Student: The target is a TfoX/Sxy family protein from Algiphilus sp., and the site lies mostly on its strands and loops. The binder is an antibody Fv.

Target sequence: MNADLQFAQLVADQLSEWAPIRPRRMFGGVGLFREGRMFALVYDGALYFKCNAQNAAAFDAVQAPAFCYHRQGRTIALSYRQAPEAAIDDADDLRGWADHAWRAALSKSHDTN

Starting design: VH: QVQLVQSGAEVKKPGASVKVSCKASGYTFTLHAINWVRQATGQGLEWMGGMLPVFDKTGYAQKFQGRVTMTTNTAISTAYMELSSLRSEDTAVYYCVRGGSFLTDSEGPFALDPWGQGTLVTVSS VL: QSVLTQPPSASGTPGQRVTISCSGSSSNIGYYYVSWYQQLPGTAPKLLIYSNNKRASGVPDRFSGSKSGTSASLAIGGLQSEDEADYYCAAADYTFDSEWVFGGGTRLTVL

How should I read the trials?

Tutor: All structures and outcomes are predictions, as none of these binders has been made or assayed. H: and L: mark the binder's heavy and light chains, and unprefixed residues are the target's. Numbering is sequential along each chain, not an antibody scheme. Each trial starts from the best design so far and is compared with it, and only improvements are kept.

Student: Is it true that H:L52R would leave binding unaffected?

Tutor: No, predicted binding drops. H:Leu52 in CDR-H2 rests against Phe27, and with arginine no reliable pose emerges. A charged side chain probably suits that nonpolar ring poorly.

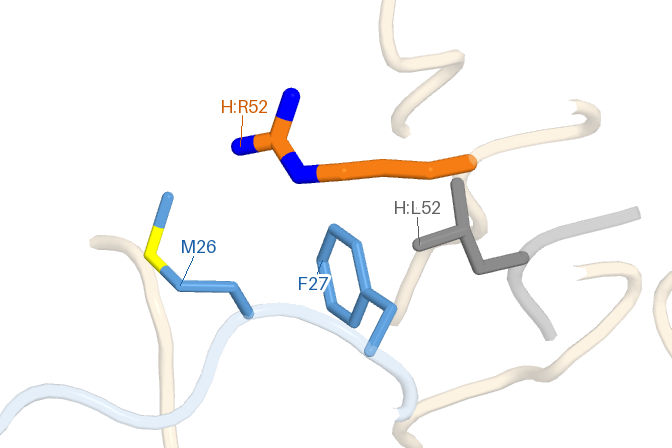
H:L52R near target Met26 and Phe27, with the old side chain gray, the new one orange and target residues blue. These views use one predicted model apiece and draw its polar contacts as dashes; some don't hold up in repeat predictions, and the text doesn't count them.

Student: Good or bad for binding: L:Y31M?

Tutor: Neither, by prediction. L:Tyr31 in CDR-L1 lies against Arg22, and so does methionine, suggesting that this contact doesn't require a ring.

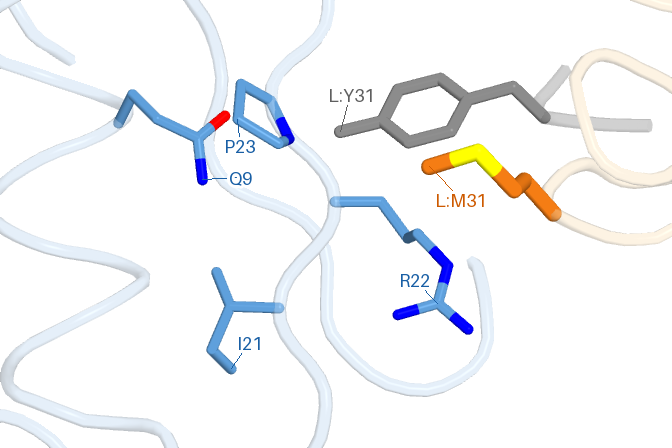
L:Y31M with target Gln9, Ile21, Arg22 and Pro23.

Student: How would binding shift if the binder took on L:E99W?

Tutor: It is predicted to weaken. L:Glu99 in CDR-L3 touches Phe27, while the tryptophan variant cannot be placed with confidence. The added bulk or the lost charge could be responsible.

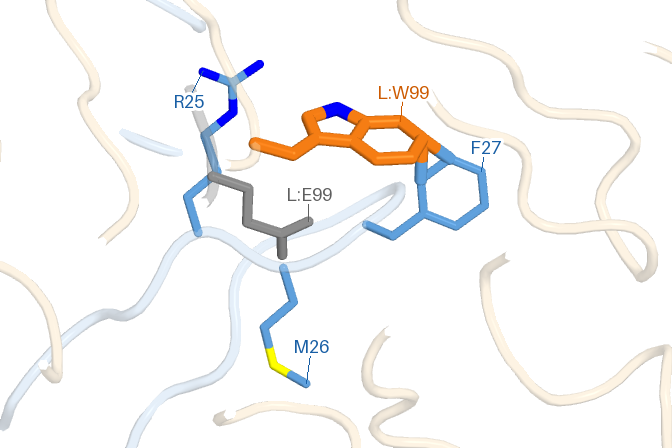
L:E99W beside target Arg25, Met26 and Phe27.

Student: Would H:M51F + L:G30N be a step backward?

Tutor: Yes, modelled binding worsens. H:Met51 only grazes Phe27, as L:Gly30 does Arg22, and the variant's pose is uncertain. Such faint contacts don't explain the loss, and neither swap can be singled out.

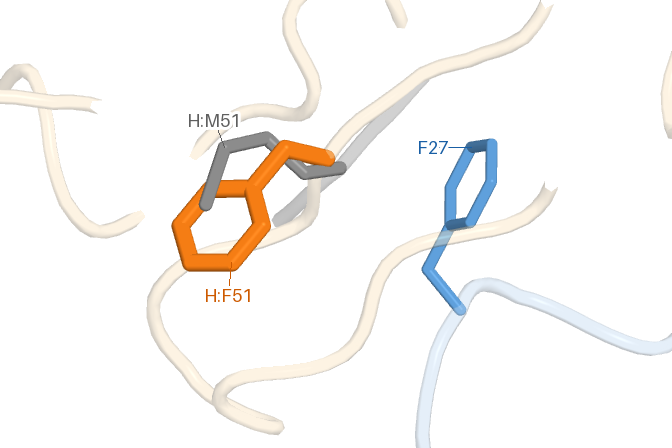
H:M51F near target Phe27, with the variant laid onto the earlier pose.

Student: Could H:F110L cost the binder some of its grip?

Tutor: No, the predicted grip tightens, and the swap is kept. H:Phe110 in CDR-H3 sits against Arg24 and Phe33, whereas leucine retains only Arg24. The smaller side chain may fit more easily, though the contacts alone don't explain the gain.

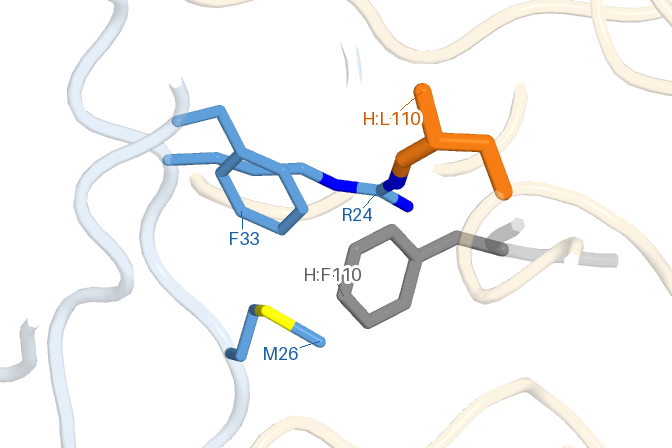
H:F110L among target Arg24, Met26 and Phe33.

Student: Is it true that H:G50F + L:Y32A would leave binding unaffected?

Tutor: No, computed binding falls sharply, with no dependable pose. Beforehand, H:Gly50 brushes Phe27, while L:Tyr32 hydrogen-bonds to the Pro23 backbone and leans on Arg24. Phenylalanine may crowd Phe27, and alanine cannot supply tyrosine's hydroxyl, but this trial doesn't separate those effects.

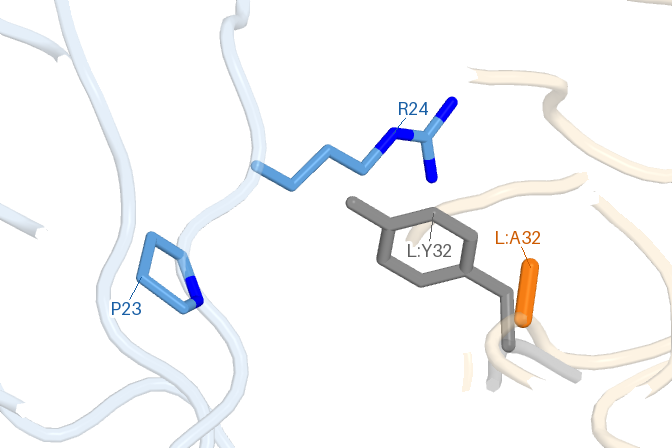
L:Y32A near target Pro23 and Arg24, superimposed on the earlier pose.

Student: Good or bad for binding: L:Y32R?

Tutor: Very bad, according to the prediction. The tyrosine that meets Pro23 and Arg24 is gone, and no trustworthy pose remains. Arginine plausibly brings unwelcome positive charge next to Arg24.

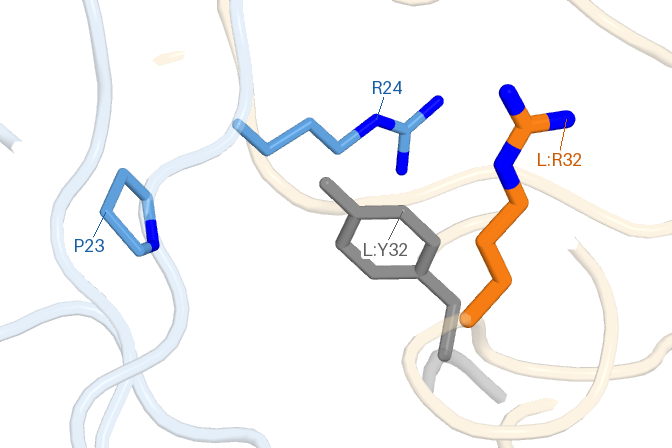
L:Y32R near target Pro23 and Arg24, laid onto the earlier pose.

Student: How would binding shift with H:E107S + L:Y33V?

Tutor: It is expected to strengthen, so both swaps carry forward. H:Glu107, salt-bridged to Arg37 at the start, has no stable contact by now, and serine makes a backbone hydrogen bond with Arg37. L:Tyr33 touches Glu35 and Gly36 and hydrogen-bonds to their backbone, while valine simply rests on Gly36. H:Asp105 also gains hydrogen bonds to Lys50 and Ser79. Smaller side chains may let CDR-H3 settle better, but neither swap earns the credit alone.

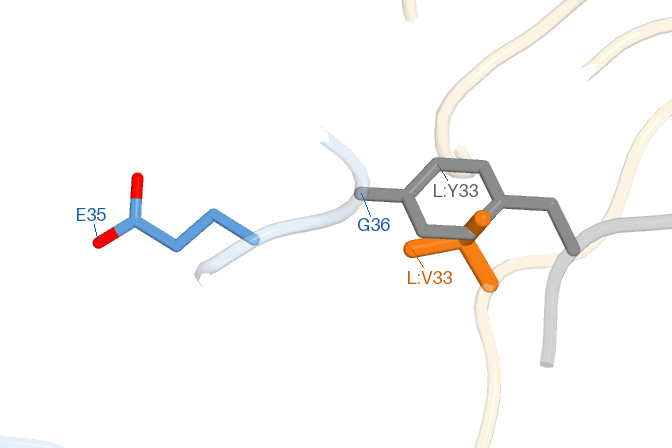
L:Y33V beside target Glu35 and Gly36.

Student: Would H:G50V be a step backward?

Tutor: Yes, predicted binding worsens greatly. Glycine just reaches Phe27, and the valine variant has no convincing placement. There seems to be little room for a side chain here.

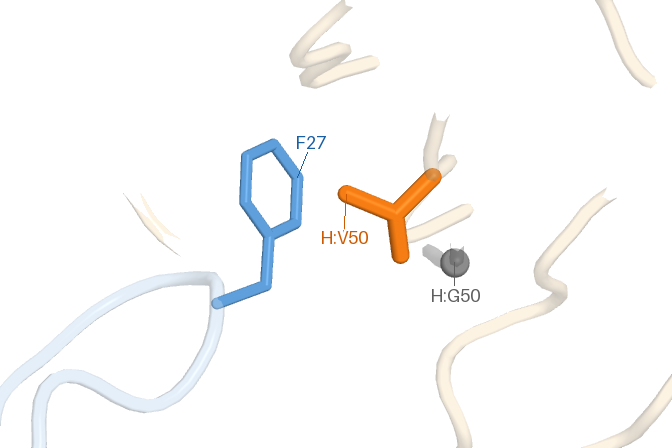
H:G50V next to target Phe27.

Student: Could H:L103Q cost the binder some grip?

Tutor: No, the modelled grip stays about the same. H:Leu103 in CDR-H3 nestles against Phe67 and Leu78, whereas glutamine makes backbone hydrogen bonds with Lys50 and Ser79. H:Asp105 loses its bonds to those residues and H:Leu31 leaves Tyr69, but H:Pro53 and H:Asp56 engage Arg71. The gains and losses appear to cancel, and leucine stays.

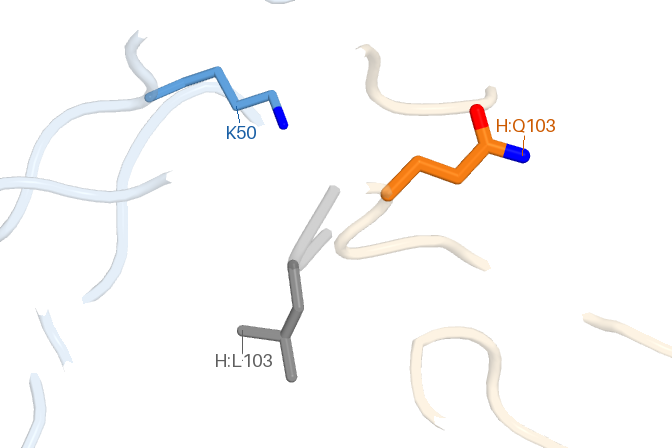
H:L103Q near target Lys50, with the old binder laid onto the new pose.

Student: Is it true that L:Y31I would leave binding unaffected?

Tutor: No, predicted binding drops steeply. L:Tyr31 now lies against Arg22 and Pro23, with a backbone hydrogen bond to Arg22, and isoleucine leaves the pose unresolved. Since methionine is tolerated, the likelier problem is isoleucine's branching close to the backbone, rather than the missing ring.

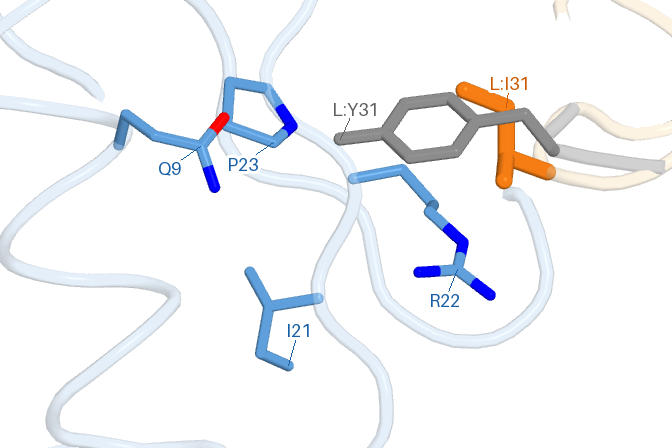
L:Y31I with target Gln9, Ile21, Arg22 and Pro23, superimposed on the earlier pose.

Student: Good or bad for binding: L:E99I?

Tutor: Bad, by a wide computed margin. At this stage L:Glu99 has a salt bridge and a backbone hydrogen bond to Arg24, besides touching Phe27. Isoleucine contacts Arg25 and Phe27 but lets go of Arg24. The pose shifts, bringing H:Trp47 onto Phe27 while parting H:Asp105 from Lys50 and L:Tyr32 from Arg22. Together with the tryptophan result, this suggests that the negative charge matters.

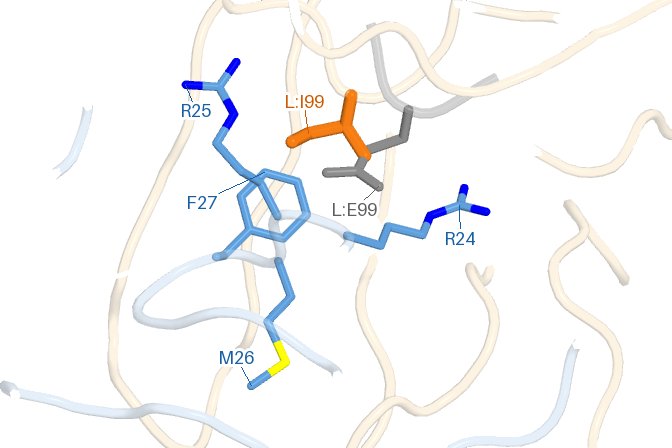
L:E99I beside target Arg24, Arg25, Met26 and Phe27.

Student: How would binding shift if the binder took on H:G99D?

Tutor: It is predicted to strengthen, and the swap joins the best design so far. H:Gly99 in CDR-H3 has no lasting contact, whereas aspartate forms a salt bridge with Arg24. H:Phe55, H:Ser101 and H:Leu103 pick up Gly28, Phe33 and Leu41 respectively, although H:Phe102 loses Met38 and L:Glu99 loses its backbone bond to Arg24. The new charge pairing is the likeliest reason for the gain.

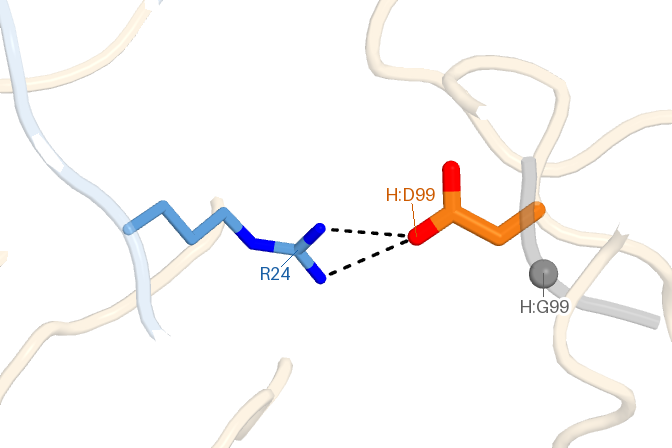
H:G99D with target Arg24.

Student: Would L:Y31F be a step backward?

Tutor: No, the prediction is more like standing still, so tyrosine remains. Phenylalanine preserves the packing and backbone bond with Arg22 and adds contact with Pro23. The hydroxyl looks dispensable here.

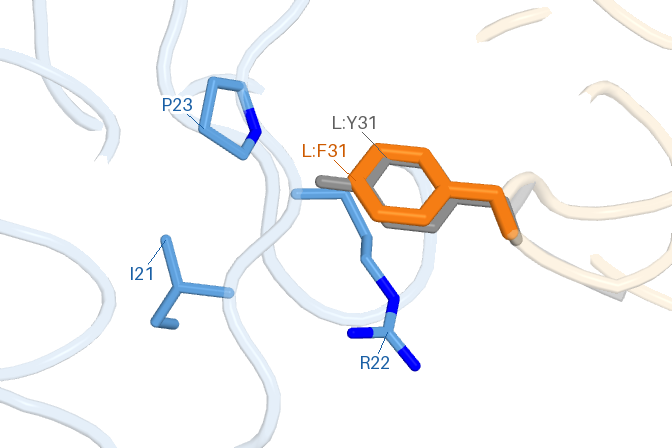
L:Y31F beside target Ile21, Arg22 and Pro23.

Student: Could H:R98H cost the binder some grip?

Tutor: No, the computed grip stays much as before. Neither residue holds a steady contact with the target, which may be why. Elsewhere, L:Tyr31 reaches Pro23 and L:Ser98 gains a backbone bond to Arg24, while H:Thr30 loses its hydrogen bond to Tyr69.

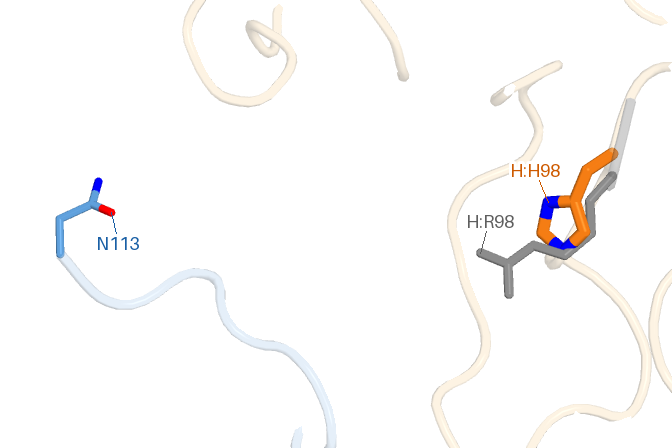
H:R98H with target Asn113.

Student: Is it true that H:G50E would leave binding unaffected?

Tutor: No, binding is expected to drop. Glutamate presses on Phe27, which glycine hardly meets. L:Asp97 gains a salt bridge to Arg25 and H:Pro53 a backbone bond to Arg71, but H:Phe55 trades Gly28 and Tyr43 for Tyr69, and H:Thr30 loses its bond to Tyr69. As with valine, filling this space seems to disturb the fit, though less severely.

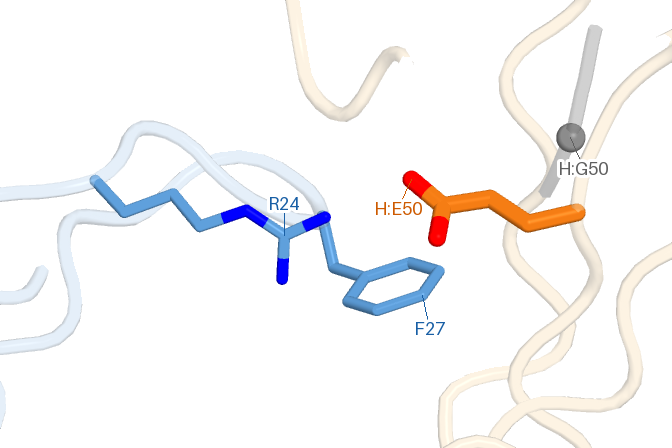
H:G50E near target Arg24 and Phe27.

Student: Good or bad for binding: H:K57R + L:Y32D?

Tutor: Bad, with a large predicted loss. H:Lys57 and its replacement both lie against Phe27. Aspartate keeps L:Tyr32's contact with Arg22 but loses Arg24 and the bond to the Pro23 backbone, which L:Tyr31 takes over. H:Phe102 gains Phe33 and Met38, while H:Thr30, H:Ser101 and H:Leu103 lose contacts. Removing the tyrosine is a plausible cause, given L:Y32R, but these swaps aren't tested separately.

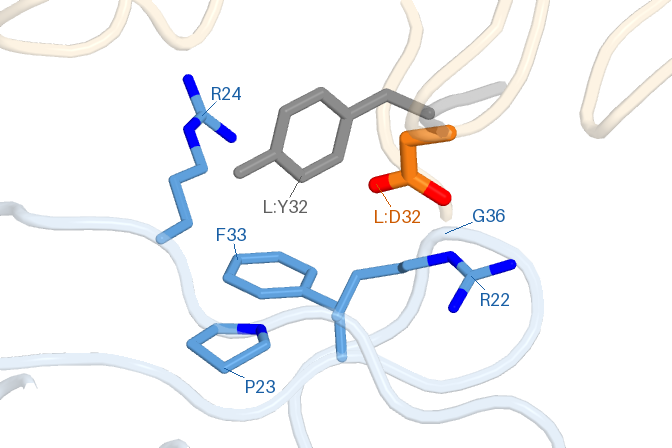
L:Y32D among target Arg22, Pro23, Arg24, Phe33 and Gly36.

Student: Which design comes out best overall?

Tutor: The one carrying H:G99D + H:E107S + H:F110L + L:Y33V. It is predicted to bind far better than the start, and its interface is modelled with confidence.

Final design: VH: QVQLVQSGAEVKKPGASVKVSCKASGYTFTLHAINWVRQATGQGLEWMGGMLPVFDKTGYAQKFQGRVTMTTNTAISTAYMELSSLRSEDTAVYYCVRDGSFLTDSSGPLALDPWGQGTLVTVSS VL: QSVLTQPPSASGTPGQRVTISCSGSSSNIGYYVVSWYQQLPGTAPKLLIYSNNKRASGVPDRFSGSKSGTSASLAIGGLQSEDEADYYCAAADYTFDSEWVFGGGTRLTVL

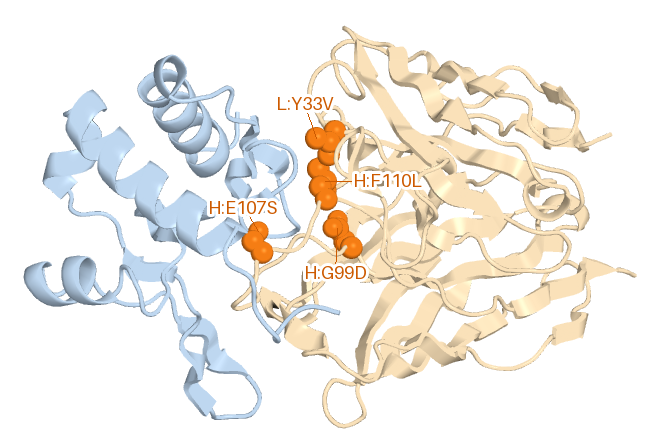
The whole final complex, with the target pale blue, the binder pale orange and side chains that differ from the start as orange spheres.

Student: So what does this target want from a binder?

Tutor: The predictions favor acidic side chains near Arg24, namely H:Asp99 and L:Glu99, with H:Leu110 lying against that arginine. They favor L:Tyr32, which combines packing with a hydrogen bond to the Pro23 backbone. Its neighbor L:Tyr31 can give way to methionine or phenylalanine, and the small H:Ser107 and L:Val33 are favored as a pair near Gly36 and Arg37.

Around Phe27, the preference is for nonpolar H:Leu52 and for the space left by H:Gly50. H:Phe55, H:Phe102 and H:Leu103 cover further hydrophobic surface, although glutamine can replace that leucine.

The predictions argue against arginine in place of H:Leu52 or L:Tyr32, isoleucine in place of L:Tyr31, hydrophobic replacements for L:Glu99, and adding a side chain at H:Gly50, even an acidic one.